Side-chain choices in a minibinder for a centipede phospholipase A2

The starting design is a 76-residue minibinder that lays two helices against phospholipase A2 SSD1043 from the centipede Scolopendra dehaani. Every structure and outcome here is computed, not measured, with each effect judged by comparing predicted interfaces.

Target sequence: SLANFFFMTLTAAKRSPQEYDGYGNYCGWGGEGTPVDSIDRCCQVHDNCYGTVNENECGHYIRNVKLIDYDWHMEGTEIVCDPKDDACGRALCKCDKDIIDCFNENDKDYNPEYNKVIG

Starting binder sequence: SLIQEILAEMAGFLRALAKGGVSLELELQFIDALEDFHREAKAAHARGRRMSPEFLREQVARFRRLREEAERQAAQ

Here is the predicted structure of the unmutated complex.
Amino acid sequence: SLANFFFMTLTAAKRSPQEYDGYGNYCGWGGEGTPVDSIDRCCQVHDNCYGTVNENECGHYIRNVKLIDYDWHMEGTEIVCDPKDDACGRALCKCDKDIIDCFNENDKDYNPEYNKVIG
Amino acid sequence: SLIQEILAEMAGFLRALAKGGVSLELELQFIDALEDFHREAKAAHARGRRMSPEFLREQVARFRRLREEAERQAAQ
């Protein structure tokens, strides 16, 4: 869920959730056009991940995938998705883990000028 | 700033949501508010302008009401 992602980001990302929300063309809500940089590409992949999971692992849910909770924890610096969740929960958790890992791997490219809310 | 107030209210909602007990109706209202806010942020940025203080004050009030209601529901 949005809450899971928010707290996962607070716990594991190099920057605060607010620094990513509203960034570039894809970070936050909706998206179109060419990603502005590697951080924005992380968000594009994440948007696509949610789209794929919505049609497959979560395809039996009526509910918006942003409102489906999953379980996770930290092992050292690694985000670990709970294997006891159903396929939908595990897949959503993987989407969120992957974007945070992507953010951290690409942090050198972060440019605050691309944040449409706080930039 | 008004933007920092809005962000704090959003974070407060998410903290309340994590406690459980928040209705689906309220979650959907929060989603709608997020979409409206980000749409205007994107539009203002595309125009090369900041979001208006009037819009920002409206968003503070909107997100504050959502956060307060989420806290009431989570406390029950």

Helix 1 of the binder covers a hydrophobic patch on the target's first helix, made of Leu2, Ala3, Phe6 and Phe7. Helix 2 runs along a more varied surface, beginning beside target Arg63 and Leu67, crossing the loop residues Asp21 and Trp29, and ending at Lys116 and Val117. Each candidate is made from, and compared with, the best design so far, called the template.

The first candidate changes Leu14 to Phe, which makes predicted binding weaker. From helix 1, Leu14 rests against target Leu2, Ala3 and Phe6. The larger ring keeps these neighbours and also reaches Phe7, but binder Ile31 and Leu34, on the other helix, lose contact with target Trp29. The added bulk may shift the way this binder sits, costing more than it gains locally. The template is unchanged.

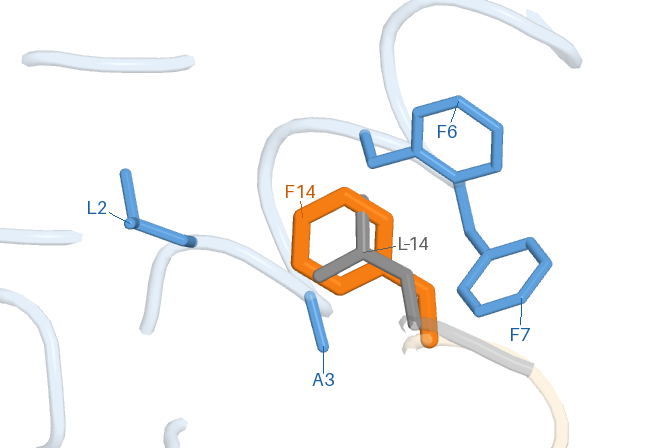
Leu14 to Phe, with the old side chain in gray, the new one in orange, and target Leu2, Ala3, Phe6 and Phe7 in blue. Throughout, dashed lines are the polar contacts of just the one model drawn; the text follows the consensus of the predictions, so the two can differ.

Carrying Glu27 to Asp and Ala41 to Thr, both in helix 2, the binder is predicted to bind far worse than the template. Glu27 forms a salt bridge with target Arg63 and lies against Leu67, while Ala41 only grazes target Lys116 and Val117. The candidate cannot be placed reliably on the target, so its contacts are unknown. Asp has a shorter reach than Glu, and the branched Thr suits a helix less well than Ala, so either mutation could be responsible. Neither is kept.

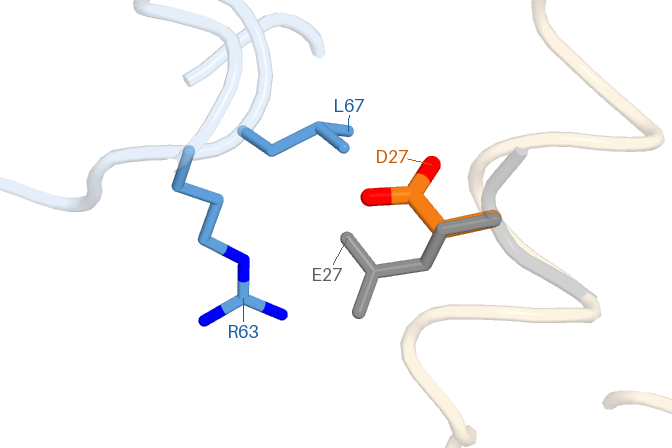
Glu27 to Asp, overlaid on the template's pose beside target Arg63 and Leu67.

For this binder, Glu35 to Phe is expected to hinder binding severely. Glu35, in the middle of helix 2, leans on target Trp29. An aromatic ring can in principle stack against tryptophan, but no dependable binding arrangement emerges for this candidate. The rigid ring may not fit where the flexible Glu does, and Glu35 stays.

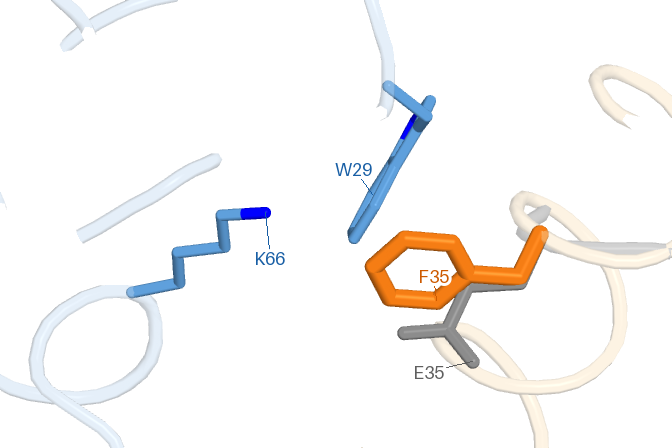
Glu35 to Phe, superimposed on the template's pose near target Trp29 and Lys66.

Changing Leu17 to Val together with Glu27 to Gln makes predicted binding stronger. In helix 1, Val17 touches target Ala3 just as Leu did. Gln27 remains against target Leu67 but, being uncharged, gives up the salt bridge to Arg63. That bridge appears dispensable here, and since Gln is as long as Glu, reach may matter more than charge. The contacts do not explain the gain or show which mutation supplies it. Both enter the template.

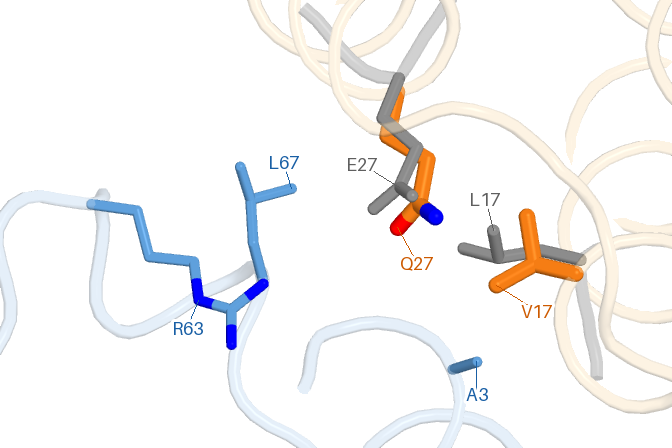
Leu17 to Val and Glu27 to Gln, with target Ala3, Arg63 and Leu67.

With Leu24 changed to Asp, the binder is predicted to bind better than the template. Leu24, near the start of helix 2, lies against target Arg63 and Leu67. Asp keeps the Leu67 contact and forms a salt bridge with Arg63. The likely benefit is that the positive arginine, no longer paired with binder position 27, has a negative partner again. Asp24 is carried forward.

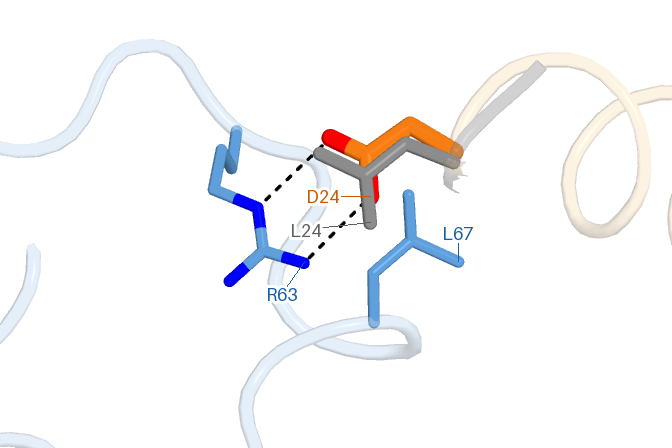
Leu24 to Asp, with target Arg63 and Leu67.

Mutating His38 to Trp greatly hinders modelled binding. From helix 2, His38 hydrogen-bonds to target Asp21 and fits against both Asp21 and Trp29. Trp still touches these residues and extends to target Val117, but the hydrogen bond disappears. A broader contact seems a poor exchange for a well-placed polar one, perhaps because a carboxylate is costly to cover without a partner. The template retains His38.

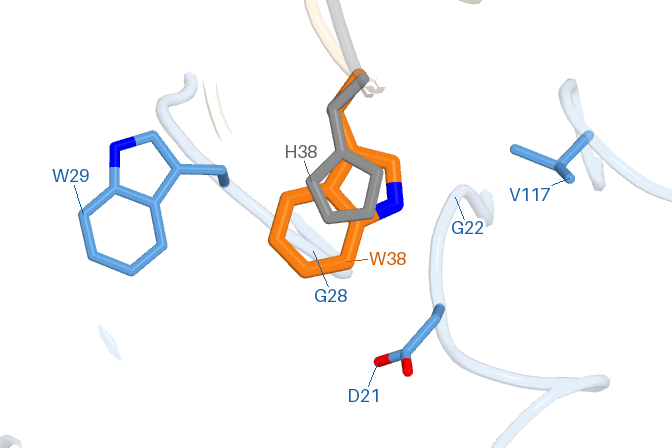
His38 to Trp, among target Asp21, Gly22, Gly28, Trp29 and Val117.

Leu28 to Gln, combined with His45 to Gln, makes computed binding much weaker. These residues lie toward opposite ends of helix 2, where Leu28 meets target Leu67 and His45 meets target Lys116. The candidate has no trustworthy bound structure. Placing an amide beside a hydrophobic leucine could be harmful, as could taking a ring away from the lysine, but the two effects cannot be separated. Both mutations are dropped.

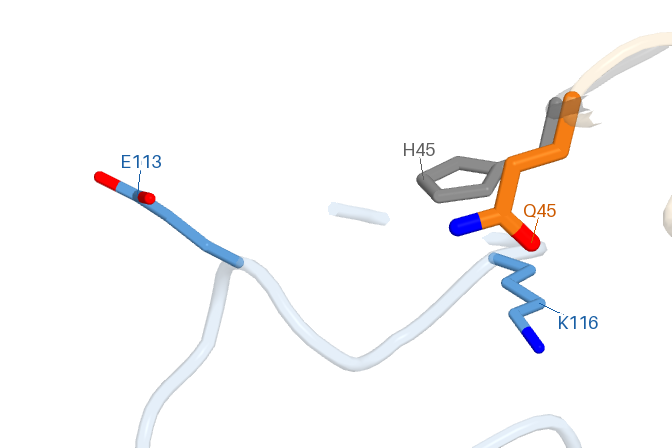
His45 to Gln, laid over the template's pose near target Glu113 and Lys116.

Carrying Phe37 to Ala, the binder is expected to bind far worse than the template. Phe37 projects from helix 2 onto Val117, in the target's C-terminal loop. With the ring cut back to a methyl group, the binder's position on the target becomes uncertain. This suggests that the ring is a hydrophobic anchor, although it could also support the binder's own fold. Phe37 remains.

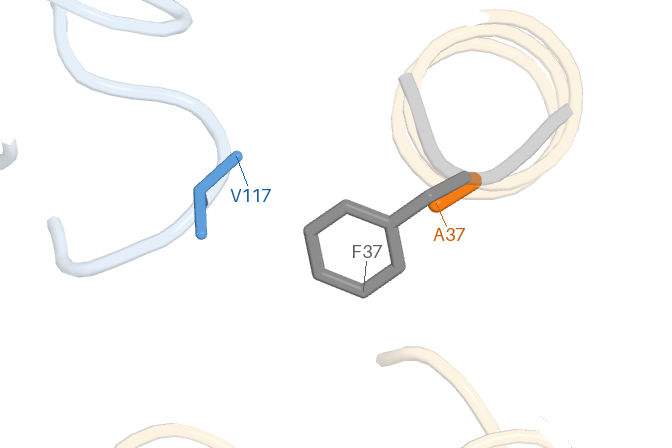
Phe37 to Ala, overlaid on the template's pose beside target Val117.

For this binder, His38 to Thr strongly hinders predicted binding. The short Thr side chain still touches target Trp29 but loses both the packing and the hydrogen bond with Asp21. Its hydroxyl can donate a hydrogen bond, yet apparently cannot reach this acceptor. A larger and a smaller replacement thus share one loss, which points to the Asp21 bond as the reason His fares better. The template is left as it is.

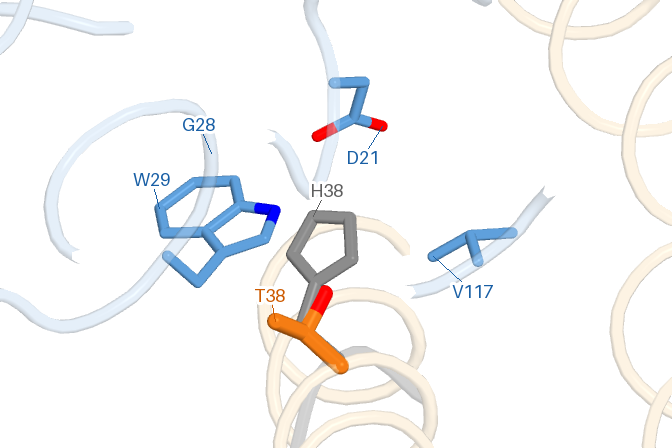
His38 to Thr, with target Asp21, Gly28, Trp29 and Val117.

Arg15 to Val makes modelled binding stronger. Both side chains sit in helix 1 against target Phe7, so the gain involves no new partner. One reasonable reading is that a compact, nonpolar residue covers the phenyl ring without the cost of immobilising a long, charged chain beside it. Val15 joins the template.

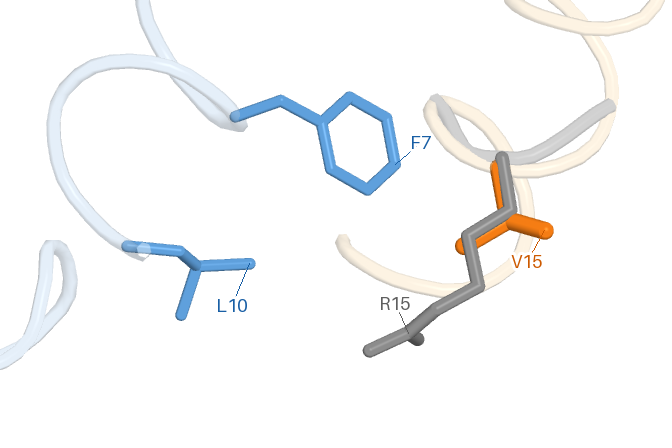
Arg15 to Val, with target Phe7 and Leu10.

Carrying Leu14 to Phe and Leu34 to Trp, the binder is predicted to bind better than the template. Phe14 again adds target Phe7 to its contacts with Leu2, Ala3 and Phe6. In helix 2, Leu34 touches only target Trp29, whereas Trp34 also lies against Gly28 and Asp21 and hydrogen-bonds to the latter. Phe14 alone is unfavorable in the starting design, so its effect seems to depend on its surroundings, whether Trp34 or the mutations already adopted. This candidate cannot divide the credit, and both changes are carried forward.

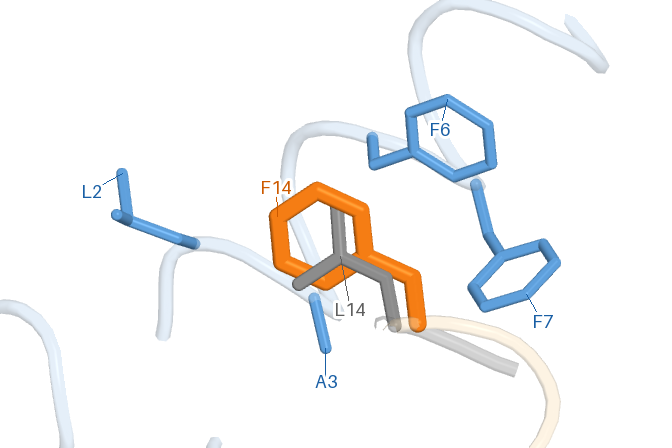
Leu14 to Phe, beside target Leu2, Ala3, Phe6 and Phe7.

Glu35 to Ile is essentially neutral for predicted binding. Ile rests on target Trp29 as Glu does, although binder His38 loses its own contact with that ring. Position 35 therefore seems not to need a negative charge, and the earlier result with Phe more probably reflects size or shape. The template keeps Glu35.

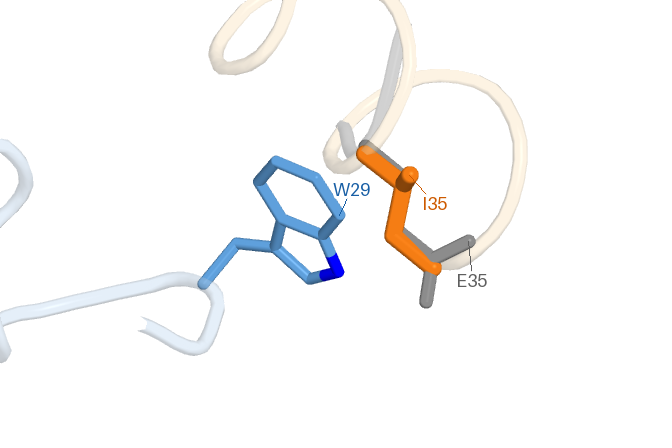
Glu35 to Ile, with target Trp29.

Leu28 to Val makes little difference to computed binding. Leu sits against target Leu67, while the shorter Val only brushes it. Close packing here appears unnecessary, at least while the side chain stays nonpolar. With nothing gained, Leu28 is retained.

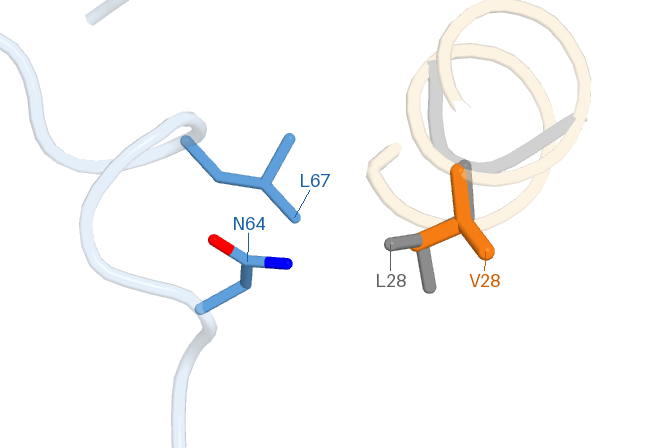
Leu28 to Val, with target Asn64 and Leu67.

With Trp34 returned to Leu and Arg39 changed to Lys, the binder is expected to bind much like the template. Leu34 keeps its contact with target Trp29 but loses Gly28 and Asp21, including the hydrogen bond. Further along helix 2, Arg39 only skims target Trp29, and Lys39 has no consistent partner. Unless Lys compensates in some unseen way, the extra contacts of Trp34 add little. Neither mutation is adopted.

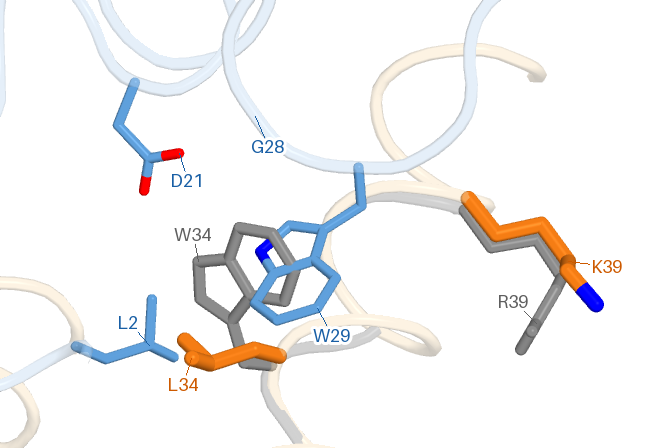
Trp34 to Leu and Arg39 to Lys, with target Leu2, Asp21, Gly28 and Trp29.

On its own, Arg39 to Lys is binding-neutral in the prediction. This time Lys39 settles against target Trp29, as does binder Lys42, with no evident benefit. The result supports the view that Leu and Trp are nearly interchangeable at position 34, and hints that Phe14 contributes to the earlier paired gain. Arg39 stays in the template.

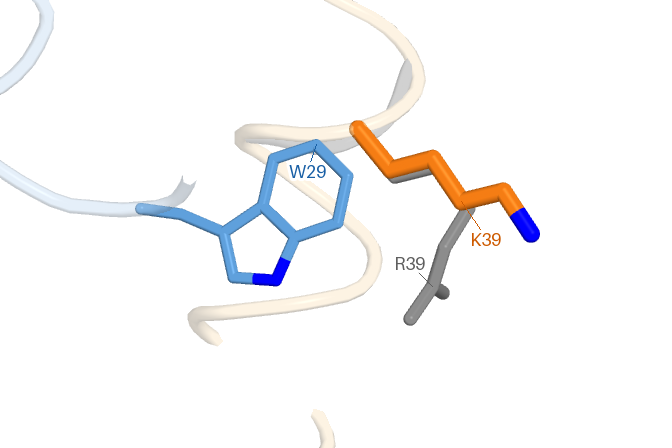
Arg39 to Lys, with target Trp29.

Asp24 to Tyr leaves predicted binding about the same. The salt bridge to target Arg63 is lost, but Tyr lies against Arg63 and Leu67 and hydrogen-bonds to the backbone of Asn64. Binder Ile31 also picks up a contact with target Leu67. Packing and a hydrogen bond plausibly make up for the charge pair, giving two comparable ways to occupy this site. Asp24 is kept.

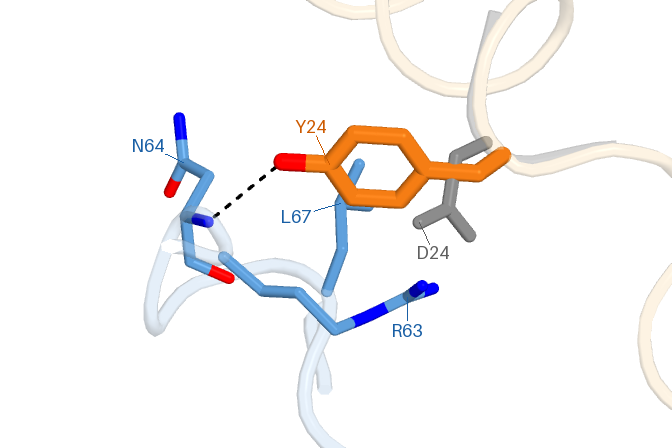
Asp24 to Tyr, with target Arg63, Asn64 and Leu67.

Carrying Val15 to Trp and Trp34 to Lys, the binder is predicted to bind about as well as the template. Trp15 meets target Phe7, as Val does. Lys34 gives up the packing of the indole ring, including that on target Gly28 and Trp29, and replaces the hydrogen bond to Asp21 with a salt bridge. Binder Leu28 also comes into contact with target Asn64. Both positions may be tolerant, or a gain at one may cancel a loss at the other. The template does not change.

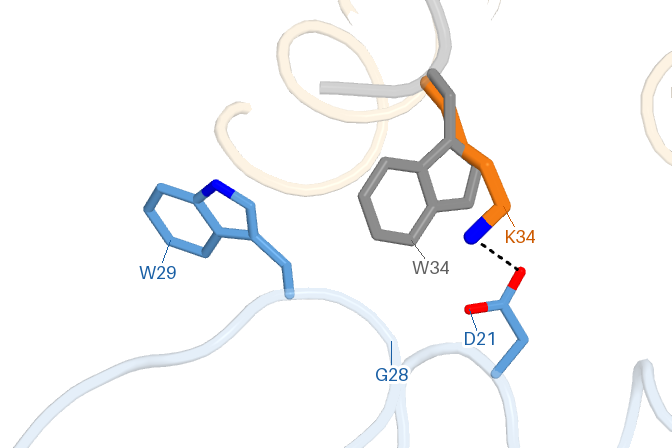
Trp34 to Lys, with target Asp21, Gly28 and Trp29.

The best design of the series differs from the start by Leu14 to Phe, Arg15 to Val, Leu17 to Val, Leu24 to Asp, Glu27 to Gln and Leu34 to Trp. It is predicted to bind far better than the starting design. Its interface is modelled with confidence and also includes a salt bridge from binder Lys42 to target Glu32.

Final binder sequence: SLIQEILAEMAGFFVAVAKGGVSDELQLQFIDAWEDFHREAKAAHARGRRMSPEFLREQVARFRRLREEAERQAAQ

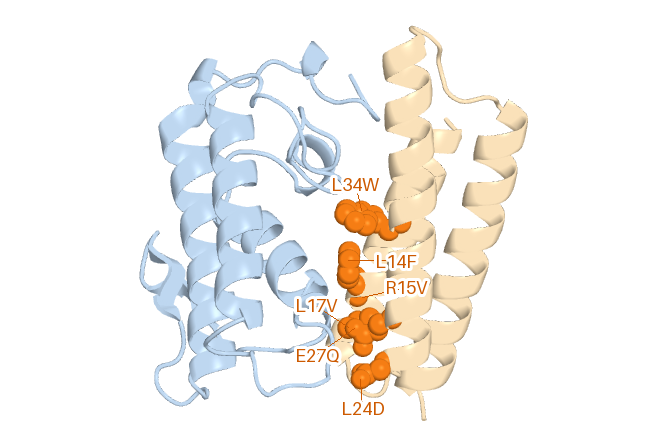
The whole final complex, with the target in pale blue, the binder in pale orange, and side chains that differ from the start as orange spheres.

Against this target, the predictions favor a nonpolar face on helix 1 to cover the patch formed by target Leu2, Ala3, Phe6 and Phe7. Val is preferred to Arg at binder position 15, and sits alongside Ala11, Phe14, Val17 and Ala18. Bulk at position 14 calls for care, since Phe there is favored only in the company of other mutations.

On helix 2, the clearest predicted requirements are His38, placed to hydrogen-bond with target Asp21, and the large hydrophobic Phe37 against target Val117. Binder position 24 does best with a side chain that adds a polar interaction, either Asp pairing with target Arg63 or Tyr reaching the Asn64 backbone, while Gln serves at position 27 beside target Leu67. There is more latitude elsewhere in the binder, with Leu or Val accepted at 28, Trp or Leu at 34, Glu or Ile at 35, and Arg or Lys at 39. The predictions argue against removing the ring at 37, replacing His38 with a residue that loses its hydrogen bond, and placing Phe at 35. They also disfavor Asp27 with Thr41, and Gln28 with Gln45, although these are known only as pairs.